Q: The target is a DUF739 family protein from Bacillota, or possibly one domain of it: MTFNYNKLRRKIIEKFSTQLAFSRAMRVSERTLSLKLNGKIYFTQDEIALATELLGIPQEEIQVYFFTSKVQDD

The starting antibody Fv, numbered sequentially along each chain: VH: EVKLEESGAELVRPGASVTLSCAASGYTFTDFEMHWVKQPPVGGLEWIGTLSPDSGDTAYNQNFKGRATLTADKSSSTAYMELRSLTSEDSAVYYCTRDPYDEDTGYTYPIPGYWGQGTSVTVSS VL: DIQMTQSPSSLSASLGGKVTITCQSSQDIKNYLGWYQHKPGKGPRLLIHYASTLQPDIPSRFSGSGSGRDYSFSISNLEPEDTATYYCLQYFGVVDTFGAGTKLELK

Predicted structure:
């Protein structure tokens, strides 16, 4: 299953201005973050928890940011 | 083989600027972020900042913000660091360095991994 | 900024022996710590990341351990090529910081 991270990407830019800045707060390289956002590798549960804390994402909105199916992209 | 070839030694006057270069080979330049690290004659190593060659995005140590500018030229696979308003405190060896790659996980780690040989900068009156 | 206190600043040891170097951070860094070897005229060499994970091609006589604020690095079966300066680096904070270094000399 592939996920659409467009909303997550917009939130990252809103809060951190760049993916590089967010990747440093996440303690991953920008390459690793880019692979995750492009659906090449998955976020771990710990990474989702940290990202939601850093971005101020409410627990009830996690599905919208991390689990939006790419098939529903239209 | 990953190689980072740094520019030659620099002798500069106080108040001047210097631009150091780091030519990368043996890997896809835009796939990895590049760090710059200072080694003063006395004391430990100091991280200056990080550049994403693909996006041009940068992150800086606050001690260098406003004085250091990190850039890259994708066509030549070369990273650059400009240091401005030099003082004797800037006399040091400066390294460029790339993140390591973990083949098992496919991750890179956001730390200095592969290092150039360094560029010596001497600031003298 | 997260400060790293590295000790000792220098030490001497015998071939075949063992040494231990420590780094203490000013706050919990959750194992986001690397160890480097630096020889004159060369760039530093990453030995260990994430406190205890050896880089490829690094001999197992190098090891790292610790957690929280307290981290250790050890070299066993010391060889002449181990003469170098060793540094820790924390990468938990958004600003990376190094320890002051430990100069190791072999007798």

A: The structures and binding effects that follow are computed, not measured, and may be mistaken.

Q: What does VH D57→E do?

A: It comes out behind in the prediction. In the parent, this CDR-H2 aspartate rests against target T18 and L20, close to the like charge of target E30. Glutamate keeps both contacts and adds a hydrogen bond to the L20 backbone, but it remains near E30. The extra bond would seem helpful, so the contacts do not explain the loss. The starting design stays the parent.

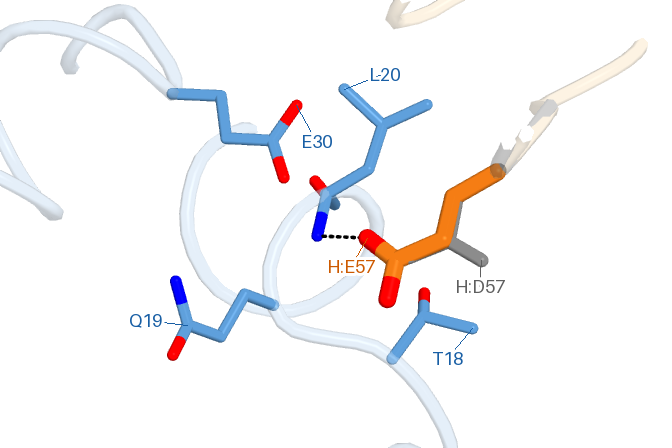
VH D57→E beside target T18, Q19, L20 and E30, with the old side chain gray, the new one orange and target residues blue. Only one of the repeated predictions is pictured each time, with dashes for its possible hydrogen bonds; a bond that most other predictions lack is treated as absent in the text.

Q: How does the triple mutant VH F32→W/VH P110→A/VL Y32→K fare?

A: Predicted binding is greatly reduced. In the parent, VH P110 in CDR-H3 lies against target V28 and S29, VL Y32 in CDR-L1 lies against target R27, and VH F32 in CDR-H1 has no lasting contact with the target. The mutant cannot be placed reliably, so its contacts are unknown. Alanine offers less surface than proline, lysine may repel the arginine, and tryptophan could crowd its own loop, but these effects cannot be separated.

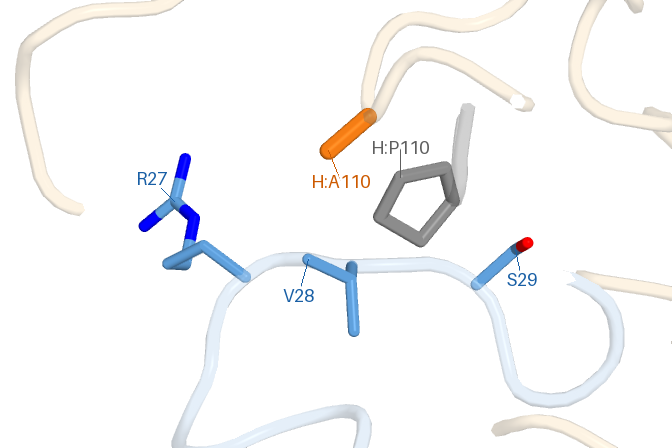
VH P110→A with target R27, V28 and S29.

Q: And VH E33→R/VL Y91→E/VL F92→D?

A: This mutant ranks far lower. VH E33, in CDR-H1, normally touches target L20 and S29 and hydrogen-bonds to the backbone of target E30. In CDR-L3, VL Y91 grazes target R27, while VL F92 leans on that arginine and bonds to it through its own backbone. No dependable binding arrangement emerges for the mutant. Acids near an arginine look attractive on paper, but here they replace two aromatic rings while a charge is reversed elsewhere, and no single substitution can be blamed.

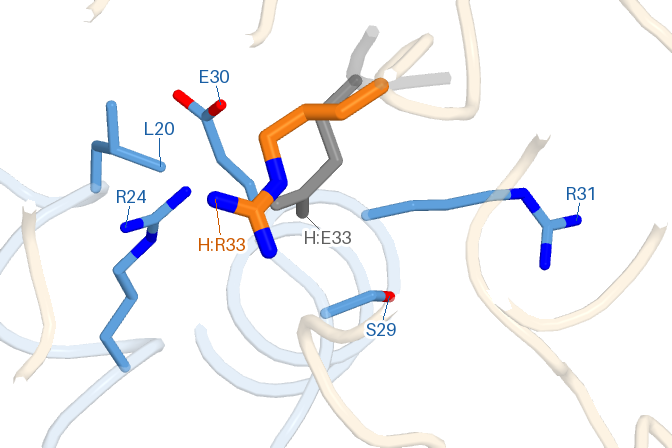
VH E33→R among target L20, R24, S29, E30 and R31.

Q: What about VH E33→H by itself?

A: Predicted affinity is much lower. The model no longer settles on a way for the two proteins to meet. The parent's glutamate can accept a hydrogen bond from the target E30 backbone, and a bulkier, mostly neutral ring is probably a poor replacement in the space beside target L20 and S29.

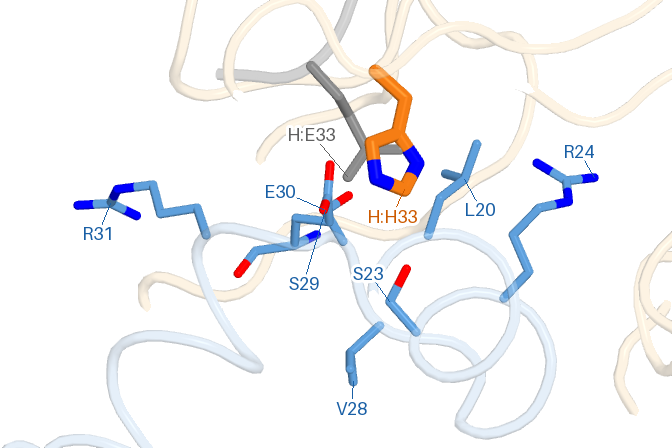
VH E33→H surrounded by target L20, S23, R24, V28, S29, E30 and R31.

Q: What happens with VH A59→T?

A: It is predicted to destabilize the complex substantially. This CDR-H2 alanine only brushes target L20 and R24, whereas threonine presses against R24. That arginine already hydrogen-bonds to VH T50, forms a salt bridge with VL D96 and contacts VH W47 and VL V94. A branched side chain may crowd this arrangement, although the contacts alone do not show why the loss is so large.

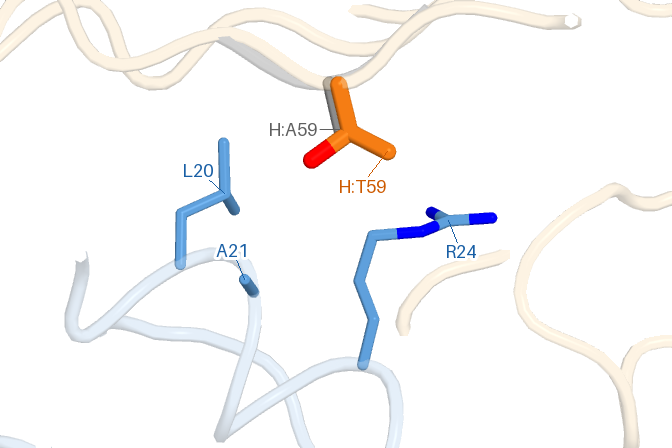
VH A59→T next to target L20, A21 and R24.

Q: Back at VH 57, how does D57→F compare with the parent?

A: It falls far behind in the prediction. Phenylalanine removes the negative charge near target E30 and might be expected to suit target L20, yet the mutant's position on the target becomes uncertain. The ring may be too large or too nonpolar for the spot that aspartate occupies beside target T18 and L20.

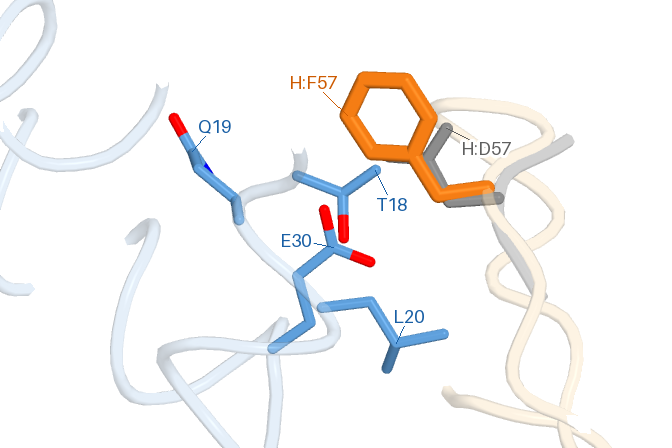
VH D57→F with target T18, Q19, L20 and E30.

Q: And VH D57→Y?

A: Predicted binding is again sharply reduced, with no trustworthy placement to inspect. Tyrosine adds a hydroxyl that could form hydrogen bonds, but that does not make up for replacing the aspartate. Together, the two aromatic mutants suggest that a ring fits poorly against target T18 and L20.

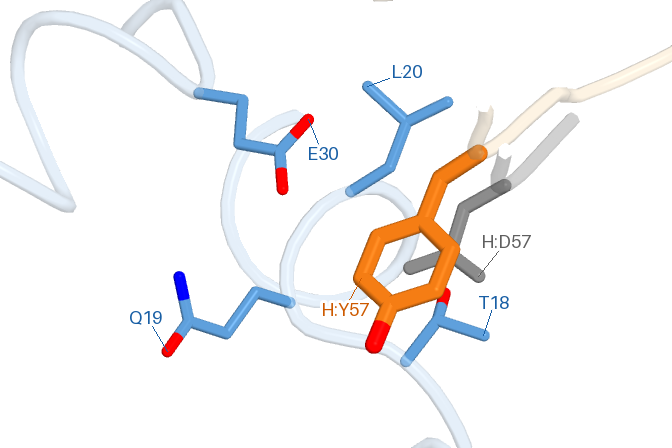
VH D57→Y with target T18, Q19, L20 and E30.

Q: What does VH E33→R do without the two VL substitutions?

A: It ranks far below the parent on its own. The modelled complex is too uncertain to show new contacts. Arginine is longer than glutamate, and its charged end donates hydrogen bonds, so it probably cannot take over the bond to the target E30 backbone. This substitution would be enough to account for the earlier triple mutant's result, which leaves the effects of VL Y91→E and VL F92→D unknown.

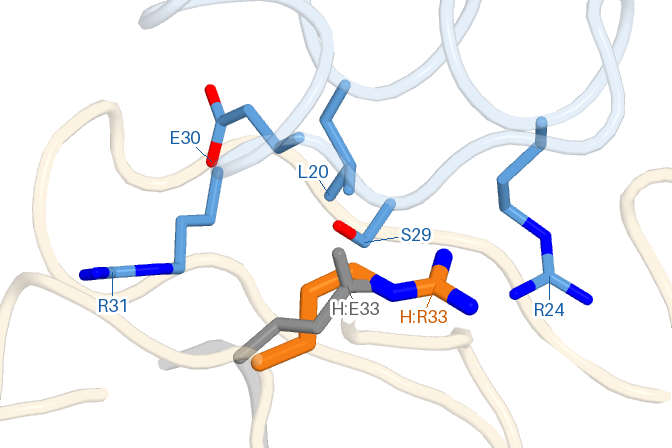
VH E33→R laid onto the parent's pose, with target L20, R24, S29, E30 and R31.

Q: How about VH E33→D?

A: This one comes out ahead in the prediction. Aspartate keeps the hydrogen bond to the target E30 backbone and now lies against that residue, giving up the contacts with target L20 and S29. It also sits near E30's negative charge, apparently at a tolerable cost. Taken with histidine and arginine, this suggests that the site prefers a compact carboxylate. The mutant becomes the parent.

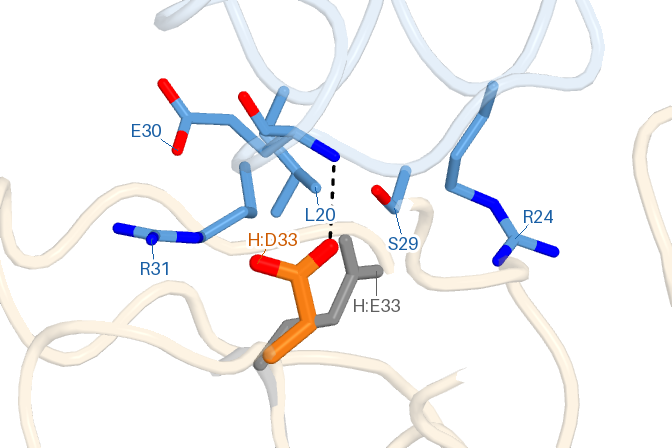
VH E33→D among target L20, R24, S29, E30 and R31.

Q: On that parent, what is the effect of VH D57→E/VH P100→Y/VL Y91→F?

A: Predicted affinity is higher. Where VH D57 touched target T18 and L20, glutamate also reaches Q19 and hydrogen-bonds to the backbones of both Q19 and L20, though it is near the charge of target E30. VL F91 settles against target R27, which the tyrosine only skimmed. VH 100, in CDR-H3, makes no consistent target contact as either proline or tyrosine.

The surroundings shift too. VH D33 trades its side-chain closeness to target E30 for contact with S29, VH T50 gains contact with target R24, VH D31 loses some with target R31, and VH D54 now lies near target E30. Since VH D57→E alone ranked lower in the starting design, it may depend on its neighbors, or the other substitutions may supply the gain. All three are carried forward.

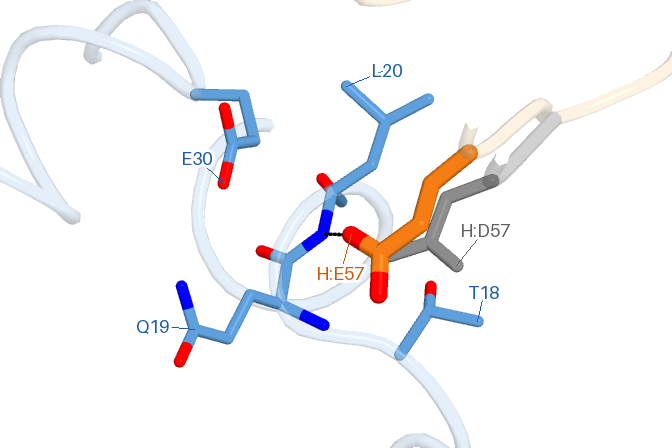
VH D57→E in the triple mutant, with target T18, Q19, L20 and E30.

Q: What does VH D54→H do?

A: It is predicted to stabilize the complex. The CDR-H2 aspartate has a salt bridge with target R31 but also lies near the like charge of target E30. Histidine hydrogen-bonds to both and rests against R31. VH S55 also gains contact with target E30, and VH T50 with target L20. Next to a pair of opposite charges, a ring that can both donate and accept hydrogen bonds seems to serve better than an acid that attracts one and repels the other. This mutant is the new parent.

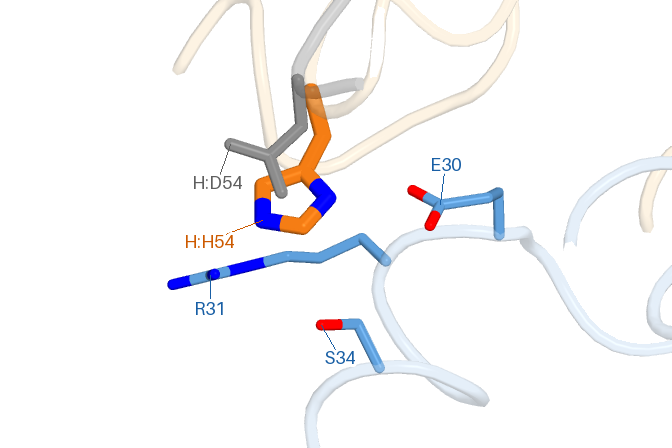
VH D54→H with target E30, R31 and S34.

Q: And VH D99→T?

A: Predicted binding drops steeply. The CDR-H3 aspartate makes only a glancing contact with target S29, and threonine makes no steady one. The larger changes are elsewhere: VH H54 loses its hydrogen bonds to target E30 and R31, and VH T50 loses contact with target L20. D99 may therefore help hold the binding loops in position despite having little direct contact.

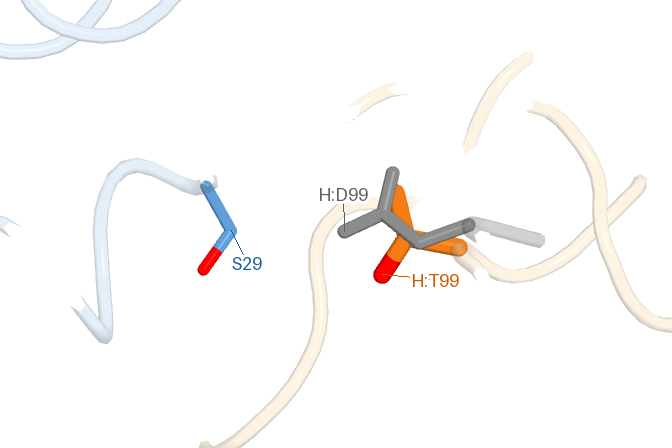
VH D99→T near target S29.

Q: How does VH S52→Q turn out?

A: The mutant ranks much lower. At this CDR-H2 position, both serine and glutamine touch and hydrogen-bond to target E30. With glutamine, however, VH H54 loses its bond to E30, and VH D33 loses contact with target S29 and comes near E30's charge. VH T50 also loses some contact with target R24. New contacts from VH F32 to target R31 and VH Y107 to target T32 do not compensate. The longer side chain probably keeps its own bond by displacing its neighbors.

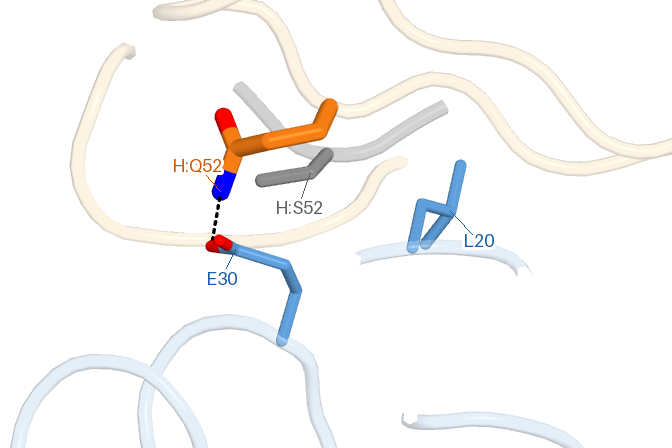
VH S52→Q with target L20 and E30.

Q: What about VH D33→E/H54→N/E57→D?

A: It ends up far behind in the prediction. Two substitutions restore starting residues. VH E33 keeps the bond to the target E30 backbone but touches L20 and E30 instead of S29, and VH D57 loses the backbone bonds to target Q19 and L20. VH N54 has no stable target contact, so histidine's bonds to target E30 and R31 are gone. VH S55 also leaves E30, while VL V94 gains contact with target A25. The lost hydrogen bonds plausibly explain the result, but each substitution's share is unknown.

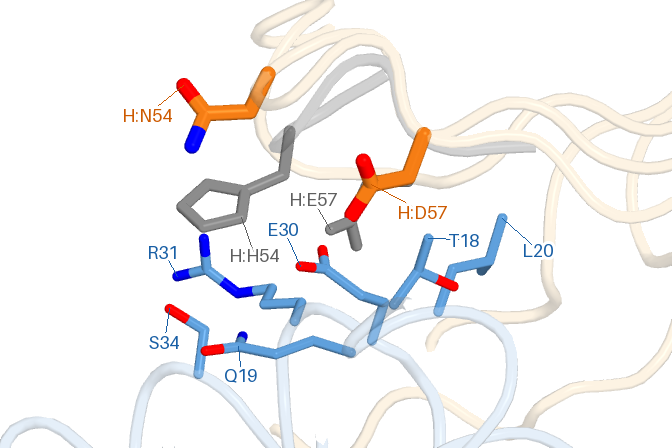
VH E57→D and VH H54→N with target T18, Q19, L20, E30, R31 and S34.

Q: What happens with VH T30→N?

A: Predicted binding is essentially unchanged. Threonine and asparagine at this CDR-H1 position both make only marginal contact with target R31, so exchanging one small polar side chain for another seems to matter little. The parent is retained.

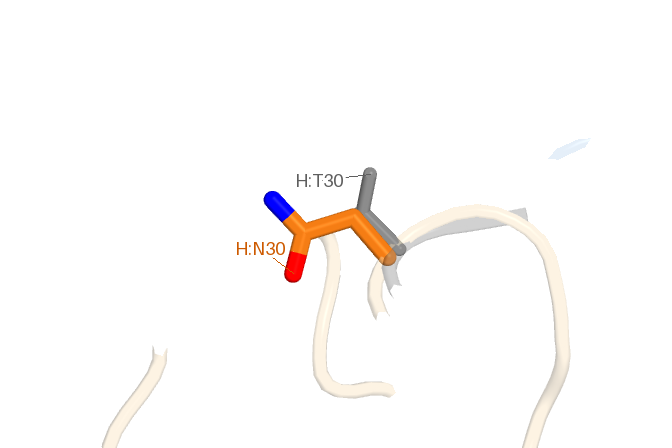
VH T30→N, with no target residue close enough to be drawn.

Q: Which design is best overall?

A: The one carrying VH E33→D/D54→H/D57→E/P100→Y and VL Y91→F. It ranks far above the starting design, and its interface is predicted with confidence.

Its sequence is: VH: EVKLEESGAELVRPGASVTLSCAASGYTFTDFDMHWVKQPPVGGLEWIGTLSPHSGETAYNQNFKGRATLTADKSSSTAYMELRSLTSEDSAVYYCTRDYYDEDTGYTYPIPGYWGQGTSVTVSS VL: DIQMTQSPSSLSASLGGKVTITCQSSQDIKNYLGWYQHKPGKGPRLLIHYASTLQPDIPSRFSGSGSGRDYSFSISNLEPEDTATYYCLQFFGVVDTFGAGTKLELK

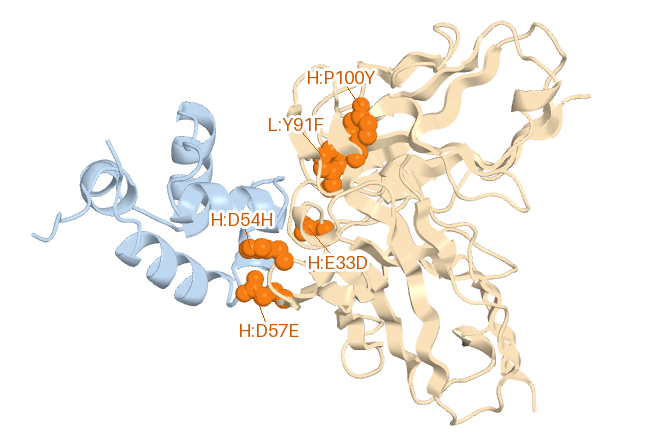
The whole final complex, with the target pale blue, the binder pale orange and side chains that differ from the start as orange spheres.

Q: What does this target want from a binder?

A: The predictions favor a close polar fit around the helical residues E30 and R31 of the target. That means a short acid at VH 33 for the E30 backbone, a small serine at VH 52, histidine at VH 54 to bond with both residues, and VH D31 to pair with R31. VH E57 reaches the backbone of target Q19 and L20, though its advantage over aspartate is seen only in combination.

The best model also surrounds two other target arginines. R24 meets VL D96, VH T50, VH W47 and the backbone of VL V94. R27, in a loop, lies against VL Y32, VL F91 and VH P110, with hydrogen bonds involving VL F92 and VH Y107. Most of these positions are not varied individually, so their roles are inferred from the structure.

The predictions disfavor histidine or arginine at VH 33, aromatic rings at VH 57, added bulk at VH 52 or 59, and threonine in place of VH D99. They favor side chains that make their own contacts while leaving the neighboring hydrogen bonds intact.